Mutating a nanobody against a Halogeometricum DUF7344 protein

Target, a DUF7344 domain-containing protein from Halogeometricum: MAKIRPRLDLDDVCSALRSERRRRTVRLLANRSGATTRAELARTLAEEDPEGATSEAVELSLYHVHLPKLVDLNAVRHDADAGTVAITETGRRIHQYLDEADRTGCE

Starting nanobody (VHH): QVQLQESGGGLVQPGGSLRLSCAASGRTSSDYYMSWFRQAPGKEREFVAVASGRPRVTFYADSVQGRFTVSRDDAKNTVYLQMNSLKPEDTAVYYCAIIPVGNSNFPPAYWGQGTQVTVSA

The predicted pose of the binder on its target:
């Protein structure tokens, strides 16, 4: 049985990427060669957060809001119990769209 | 230990507004994360909003972004949730929750008893 790759639905991608935190998450994960921890991802996001969010608050938002959205797209794999996150091949393709798509042009 | 008491729930028509309050007592400070969760009948409890201490930062679930506003009054140790443009889908028991700073606690450590919000025509 041949593997069937899910079709990338641009409307779903644009909806998920309206969040700056989700866009930054995809970019950070795409620049890595392997998995990272949710805690390390949150720490990195918090360092550049314009509102000064703590890494704990960022990790809370990743757990409840952002990672579930990205998992639904098959953009990342998230092992909630182990606290690990990795980008998928689909996520790397979405990353390529981030540099080409206008944030408002996806609406 | 921290005790939480929610108030402000009720019945409202679609498009209406409600303001929830949650007062914290015990050893609390501006360095707690104060948050709101909700649970609709037959569904899992879901995150709604959080207000950090200092610096003050807020995060919202996508489903409420732009309609709900979380705020804190540190002098009263109270967090508020202003809910505007309410929809039937917002019907749930709303819980206040506290996450102590300095610990990686994804489940909040302290929960209120909940206050019912019902949005119906």
């Amino acid at each position: 049985m041949a593997k069937i790759r899910p079709r990338l639905d641009l409307d779903d991608v644009c909806s998920a990427l309206r969040s700056e935190r989700r866009r930054r998450t995809v970019r950070l994960l795409a620049n890595r060669s392997g998995a990272t921890t949710r805690a390390e991802l949150a720490r990195t996001l918090a360092e550049e957060d314009p509102e000064g969010a703590t890494s704990e608050a960022v990790e809370l938002s990743l757990y409840h809001v952002h990672l579930p959205k990205l998992v639904d797209l098959n953009a990342v794999r998230h092992d909630a119990d182990a606290g690990t996150v990795a980008i998928t091949e689909t996520g790397r393709r979405i990353h390529q769209y981030l540099d080409e798509a206008d944030r408002t042009g996806c609406e | 230990q921290v005790q939480l008491q929610e108030s402000g729930g009720g019945l409202v028509q679609p498009g209406g507004s409600l303001r929830l309050s949650c007062a914290a007592s015990g050893r609390t400070s501006s360095d707690y994360y104060m948050s709101w969760f909700r649970q609709a009948p037959g569904k899992e409890r879901e995150f709604v909003a959080v207000a950090s201490g200092r610096p003050r930062v807020t995060f919202y679930a996508d489903s409420v972004q732009g309609r709900f506003t979380v705020s804190r009054d540190d002098a009263k140790n109270t967090v508020y949730l202003q809910m505007n443009s309410l929809k039937p889908e917002d019907t749930a028991v709303y819980y206040c929750a506290i996450i102590p700073v300095g610990n990686s606690n994804f489940p909040p450590a302290y929960w209120g008893q909940g206050t019912q919000v019902t949005v119906s025509a």

The site centred on the target's helical stretch from Glu56 to Lys69, with Arg22, Arg38 and the loop residue Ala53 also involved. The nanobody met it with all three CDRs and part of its framework. Numbering is sequential along each chain, not an antibody scheme.

Every structure and outcome here was computed, with no experimental confirmation. Each variant was built on the current lead, initially the starting nanobody, and its mutations were kept only if it did better.

1. The mutation p.Val57Arg replaced a CDR2 valine that rested against the target's Ala53. This sequence was predicted to bind far more loosely, and it was dropped. No reliable pose emerged. The target has acidic residues nearby, but a long, charged side chain may have been a poor match for the small nonpolar contact on Ala53.

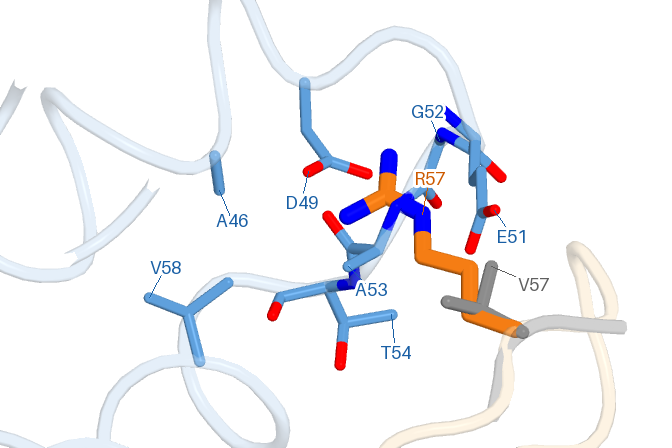
The p.Val57Arg variant laid onto the earlier pose near the target's Glu51, Gly52 and Ala53, with the old side chain gray, the new one orange and target residues blue. In every panel, a dashed line is a polar contact in that particular model; some don't hold up in repeat predictions, and the text doesn't count them.

2. In CDR3, p.Phe106Met replaced a ring lying against the target's Arg38, Glu59, Leu60 and Tyr63. The modelled complex appeared more stable, and this variant became the current lead. Met106 gave up Arg38, kept the other contacts and added a backbone hydrogen bond to the target's His64. In this pose, a slimmer, flexible side chain probably let the loop settle against the helix while still covering Leu60.

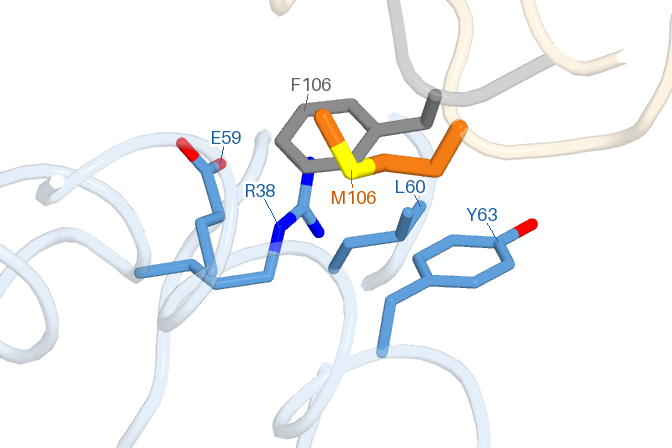
Position 106 in p.Phe106Met, beside the target's Arg38, Glu59, Leu60 and Tyr63.

3. This variant combined p.Tyr33Leu, p.Val50Ile and p.Gly102Ser. In the current lead, Tyr33 of CDR1 hydrogen-bonded to the target's Glu56 and packed against Glu56, Ala57 and Leu60. Val50 of CDR2 grazed Leu60, and the backbone of Gly102 in CDR3 bonded to Glu56. The computed interface was far worse, with no dependable pose. Leucine cannot replace the tyrosine's hydrogen bond, and serine restricts the backbone more than glycine, but neither could be singled out.

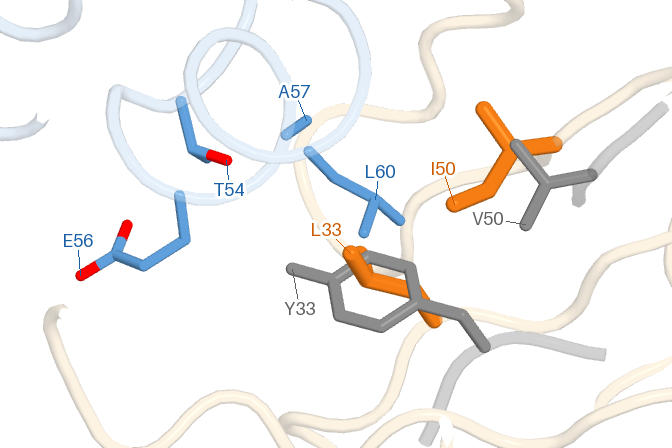
The mutations p.Tyr33Leu and p.Val50Ile, near the target's Glu56, Ala57 and Leu60.

4. Here p.Tyr33Ser, p.Ile99Tyr and p.Gly102Arg were made together. Tyr33 and Gly102 both hydrogen-bonded to the target's Glu56, while Ile99 of CDR3 leaned on Leu60. The predicted association was much weaker than in the current lead, and the nanobody could not be placed with confidence. Arginine might seem a natural partner for Glu56, but any benefit may have been outweighed by a constrained loop or by crowding from the new ring at 99.

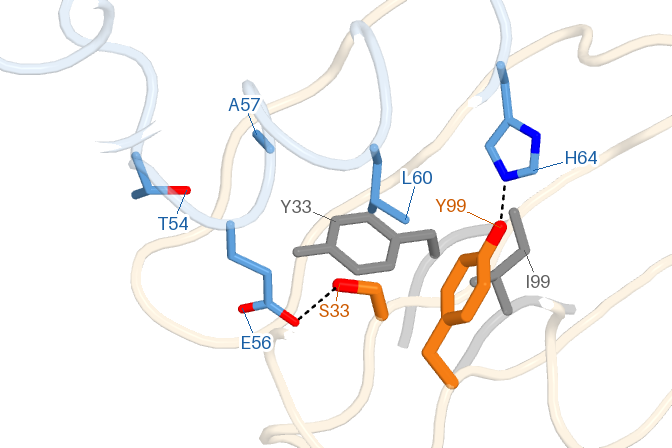
The mutations p.Tyr33Ser and p.Ile99Tyr, with the target's Glu56, Leu60 and His64.

5. The mutations p.Tyr33Leu, p.Val50Trp and p.Met106Tyr changed three binder residues around the target's Leu60. Tyr33 and Met106 packed on it and hydrogen-bonded to Glu56 and His64 respectively, whereas Val50 only brushed it. By prediction, the binder held on far more loosely afterwards. With no trustworthy pose, overcrowding of Leu60 by two new rings was only a guess.

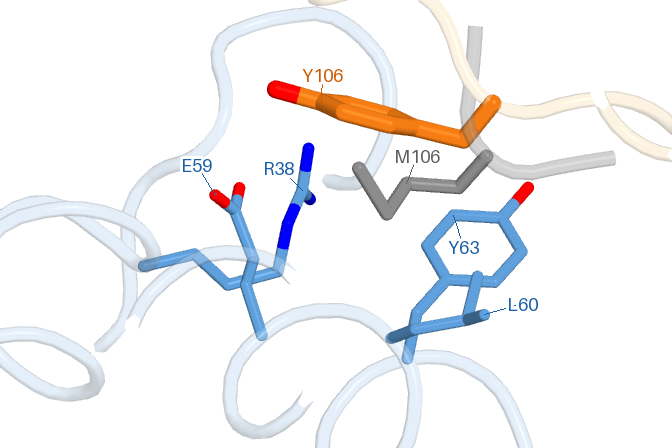
The variant with p.Met106Tyr laid onto the earlier pose, by the target's Arg38, Glu59, Leu60 and Tyr63.

6. On its own, p.Met106Ile replaced the methionine that touched the target's Glu59, Leu60 and Tyr63 and bonded to His64 through its backbone. This sequence was predicted to bind more loosely, so Met106 stayed. Ile106 retained Glu59 and Tyr63 but lost both Leu60 and the hydrogen bond. Isoleucine is shorter and branches next to the backbone, so hydrophobicity alone was apparently not enough in this pose.

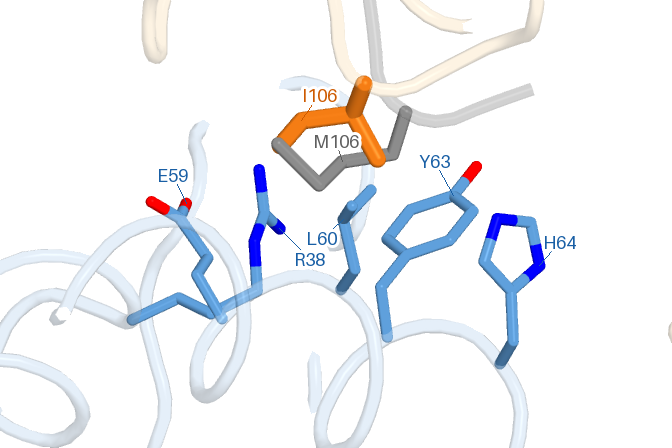
Position 106 in p.Met106Ile, with the target's Glu59, Leu60, Tyr63 and His64.

7. This variant carried p.Tyr33Met, p.Val50Ile and p.Gly102Ser, altering two hydrogen-bond partners of the target's Glu56 and a light contact with Leu60. The modelled complex appeared far less stable than the current lead and had no convincing pose. It differed from variant 3 only at position 33, so methionine in place of leucine did not rescue the combination. The trouble could equally have lain in the shared mutations.

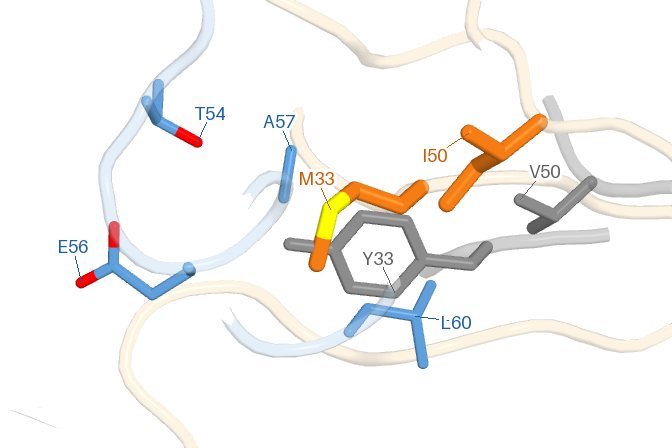
The mutations p.Tyr33Met and p.Val50Ile, near the target's Glu56, Ala57 and Leu60.

8. The single mutation p.Phe59Leu replaced a CDR2 ring that spanned the target's Leu60, Ser61 and Val65. The computed interface was much poorer, and no pose could be trusted. Since leucine is also hydrophobic, this suggested that the breadth and flat shape of the ring mattered for covering successive turns of the helix.

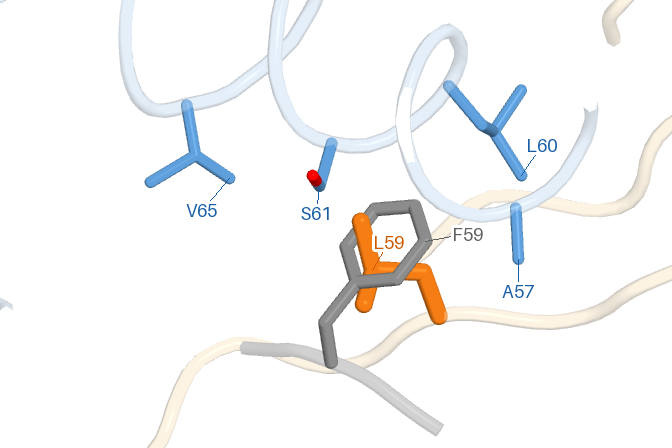
Position 59 in p.Phe59Leu, facing the target's Ala57, Leu60, Ser61 and Val65.

9. Next came p.Tyr33Asn, p.Pro55Val and p.Met106Phe. Tyr33 had bonded to the target's Glu56, Pro55 of CDR2 had touched Thr54, and Met106 had bonded to His64. The predicted attachment was weaker than in the current lead, and the pose shifted. Asn33 touched only Leu60, Val55 reached Thr54, Glu56 and Ala57, and Phe106 regained Arg38 without the His64 bond. The binder's Arg54 gained a salt bridge to Glu56 and its Val50 met His64, but Phe47 left Val65, Val57 left Ala53 and Asp62 lost its salt bridge to Arg22. The gains apparently did not cover the losses, and the return to phenylalanine plausibly contributed, given variant 2.

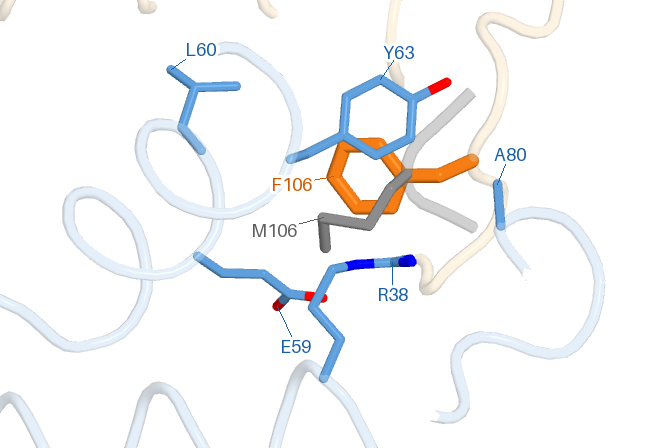
The mutation p.Met106Phe, with the old binder laid onto the new pose beside the target's Arg38, Glu59, Leu60 and Tyr63.

10. This variant joined p.Thr58Ser, p.Phe59Ile and p.Gly102Ser. Thr58 of CDR2 had no lasting target contact, Phe59 covered Leu60, Ser61 and Val65, and Gly102 bonded to Glu56. The binder was then expected to bind far more loosely, and its placement was unreliable. Losing the ring could have been enough, as in variant 8, although the other mutations were not tested alone.

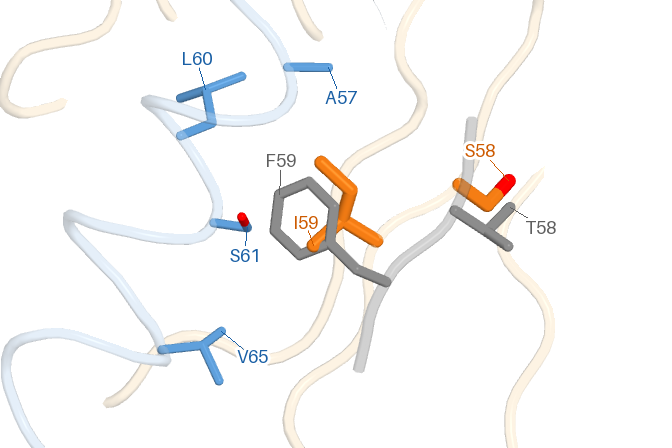
The mutations p.Phe59Ile and p.Thr58Ser, near the target's Leu60, Ser61 and Val65.

11. The mutations p.Tyr33Leu, p.Met106Phe and p.Pro107Ile replaced hydrogen-bond partners of the target's Glu56 and His64, plus a CDR3 proline that skimmed Tyr63 and His64. This sequence was predicted to bind much more loosely, with no credible pose. Phe106 had supported a pose before, so suspicion fell more on Leu33 or on losing a proline that may have stiffened the loop.

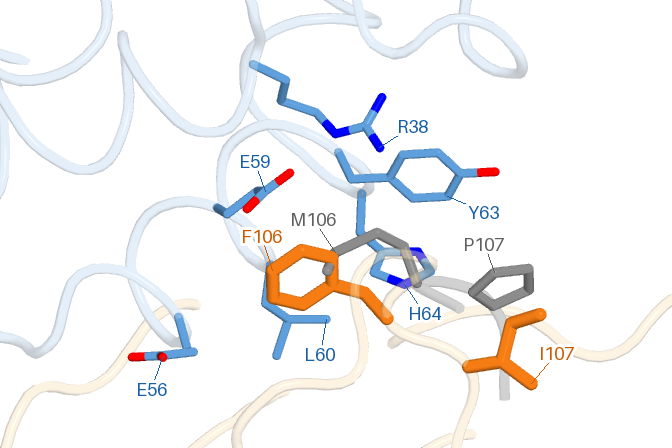
The mutations p.Met106Phe and p.Pro107Ile, beside the target's Leu60, Tyr63 and His64.

12. Here p.Phe59Ser accompanied p.Val101Pro and p.Pro107Ile. Phe59 lay across the target's helix, while in CDR3 Val101 only grazed Glu56 and Pro107 grazed Tyr63 and His64. The modelled complex appeared far less stable, and no pose was well supported. Serine offers almost none of the ring's surface, and relocating a proline may also have reshaped CDR3.

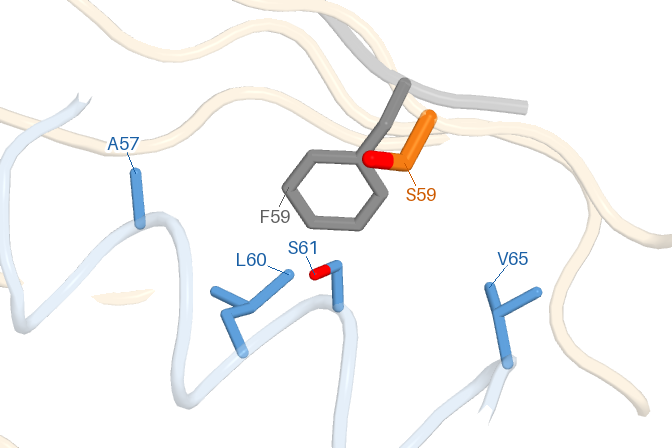
The mutation p.Phe59Ser, opposite the target's Ala57, Leu60, Ser61 and Val65.

13. This variant carried p.Phe59Pro, p.Gly102Thr and p.Asn103Val. Phe59 had packed on the target's Leu60, Ser61 and Val65, and both CDR3 residues had bonded to Glu56 through their backbones. The computed interface fell far below the current lead's, leaving no reliable pose. Besides removing the aromatic ring, the set put beta-branched residues where glycine and asparagine may have allowed a tight turn.

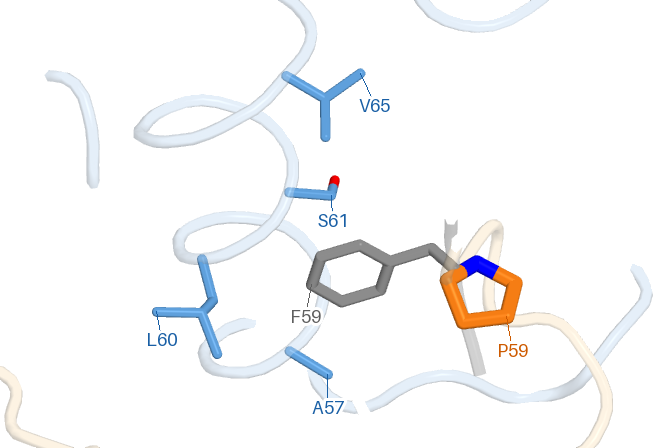
The variant with p.Phe59Pro laid onto the earlier pose, near the target's Leu60, Ser61 and Val65.

14. The mutations p.Tyr33Lys, p.Asn103Arg and p.Met106Arg put positive charges at two positions that bonded to the target's Glu56 and one that packed on Glu59, Leu60 and Tyr63. The predicted association was far weaker, with no clear placement. Matching the glutamates' charge was not sufficient, perhaps because it also brought charged groups against the nonpolar Leu60.

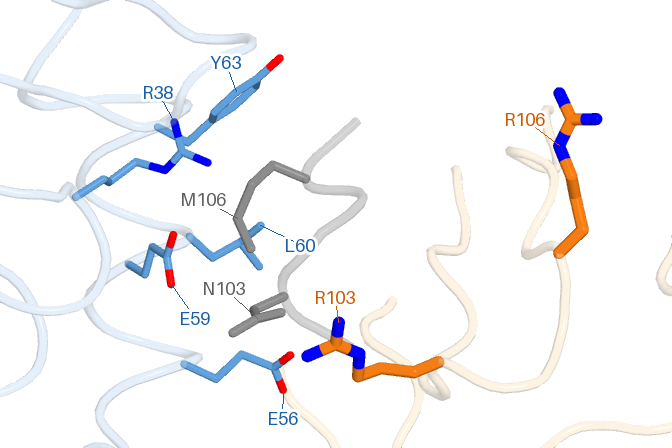
The variant with p.Met106Arg and p.Asn103Arg laid onto the earlier pose, by the target's Glu56, Glu59 and Leu60.

15. This variant combined p.Pro55His, p.Val101Asp and p.Asn103Asp. Pro55 had rested on the target's Thr54, Val101 had brushed Glu56, and the Asn103 backbone had bonded to Glu56. The binder was expected to hold much more loosely, and no dependable pose was found. Repulsion between the new aspartates and the target's Glu56 and Glu59 was a reasonable explanation, though His55 could not be cleared.

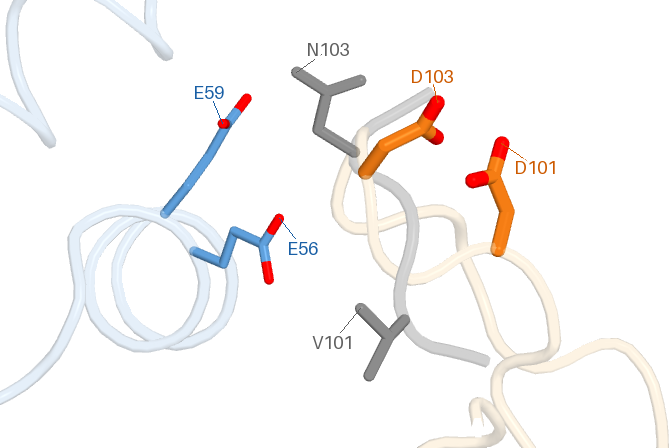
The mutations p.Asn103Asp and p.Val101Asp, beside the target's Glu56 and Glu59.

16. The mutations p.Tyr33Gly, p.Val57Tyr and p.Met106Gln came together. Tyr33 had engaged the target's Glu56, Ala57 and Leu60, Val57 had touched Ala53, and Met106 had contacted Glu59, Leu60, Tyr63 and His64. This sequence was predicted to bind more tightly and became the current lead.

The pose shifted. Tyr57 hydrogen-bonded to the backbone of the target's Glu51 and Gly52 and packed on Ala53 and Ala57. Gly33 bonded to Glu56 through its backbone, while Gln106 had no persistent contact. The binder's Ser35 gained a hydrogen bond to His64, Val50 packed on His64 and Ser52 met Ala57. The Asp62–Arg22, Ile99–Leu60 and Gly102–Glu56 contacts were lost. Removing the ring at 33 may have let the helix sit closer while the new ring at 57 gripped the preceding loop, but no mutation could be credited alone.

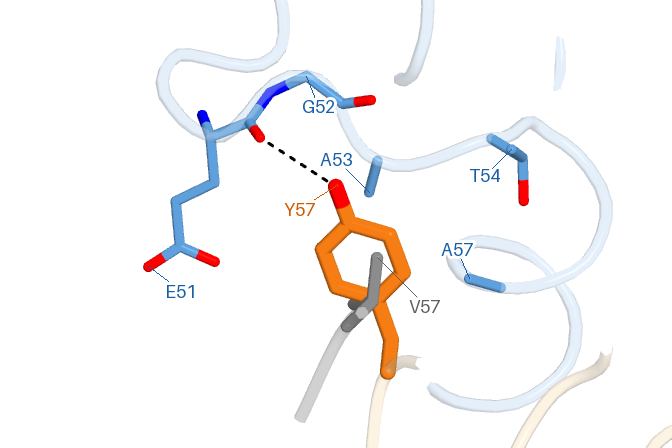
The mutation p.Val57Tyr, with the target's Glu51, Gly52, Ala53 and Ala57.

17. This variant carried p.Tyr57Val, p.Val101Pro and p.Asn105Pro. Tyr57 held the target's Glu51 to Ala53 loop and Ala57, Val101 now packed on Glu59 and Leu60, and Asn105 of CDR3 had no regular contact. The modelled complex appeared far less stable than the current lead and took a different pose. Val57 touched only Ala57 and Pro101 made no steady contact, although Pro105 reached Arg38, Glu59, Leu60 and Tyr63. This fitted a role for Tyr57 as an anchor, but the prolines could also have been responsible.

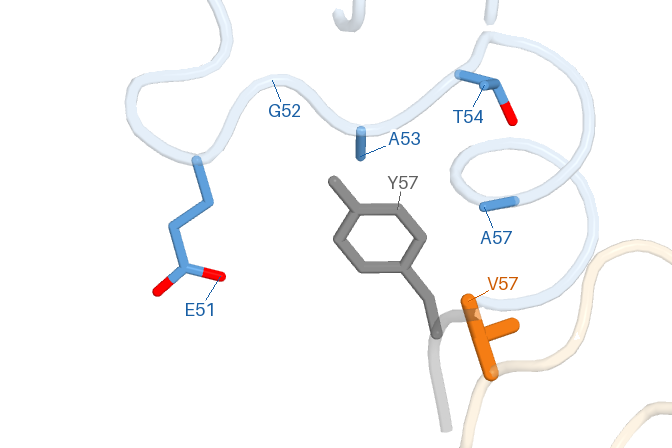
The mutation p.Tyr57Val, beside the target's Glu51, Gly52, Ala53 and Ala57.

18. Here p.Asp31Ser, p.Tyr32His and p.Phe59Ser were combined. The two CDR1 residues only skimmed the target's Glu56, while Phe59 now lay on Ala57 and Ser61. The computed interface was far worse, with no trustworthy pose. Loss of the ring at 59 was the likeliest cause, as every replacement there had come with the same result.

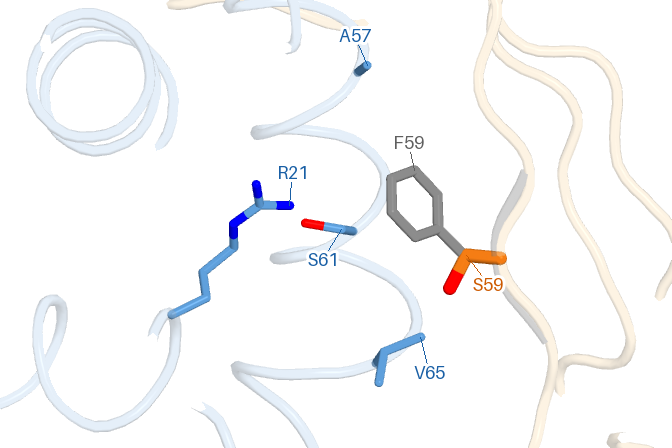
The variant with p.Phe59Ser laid onto the earlier pose, near the target's Ala57, Ser61 and Val65.

Variant 16 was the best overall, differing from the start by p.Tyr33Gly, p.Val57Tyr and p.Phe106Gln. It was predicted to bind far better than the starting nanobody, though confidence in its interface was only moderate.

Its sequence: QVQLQESGGGLVQPGGSLRLSCAASGRTSSDYGMSWFRQAPGKEREFVAVASGRPRYTFYADSVQGRFTVSRDDAKNTVYLQMNSLKPEDTAVYYCAIIPVGNSNQPPAYWGQGTQVTVSA

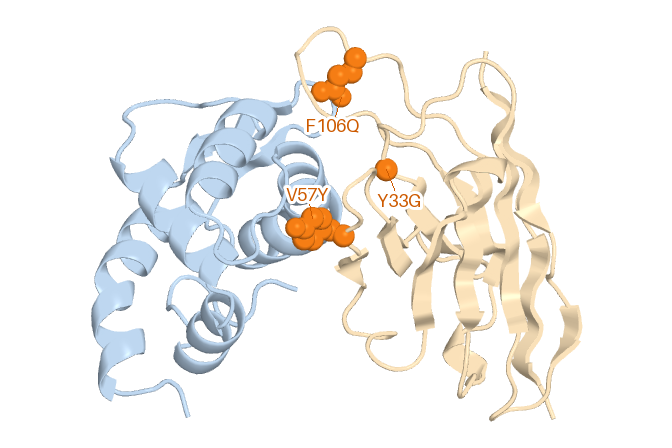
The whole final complex, with the target pale blue, the binder pale orange and the side chains that differ from the start as orange spheres.

For this target, the predictions favored aromatic cover along the helix, with the binder's Phe59 on Ala57 and Ser61, framework Phe37 and Phe47 on His64, and Phe47 also on Val65. Phe59 had the clearest support, since even leucine could not stand in. Tyrosine at 57 suited the target's loop, offering a ring for its alanine and a hydroxyl for its backbone. Medium nonpolar side chains at binder positions 50, 99 and 101 covered Leu60 and Tyr63, while Ser35 bonded to His64 and Asp62 paired with Lys69.

The favored design met the target's Glu56 and Glu59 with backbone hydrogen bonds from the binder's Gly33, Gly53 and Gly102. Positions 33 and 106 seemed to depend on the pose: methionine beat phenylalanine and isoleucine at 106 in the earlier one, whereas glycine at 33 and glutamine at 106 were tested only alongside Tyr57. The predictions argued against arginine at 57 and against removing the ring at 59. More tentatively, since these came only in combinations, they disfavored replacing Gly102, moving or adding CDR3 prolines, and putting new charges of either sign near the target's glutamates.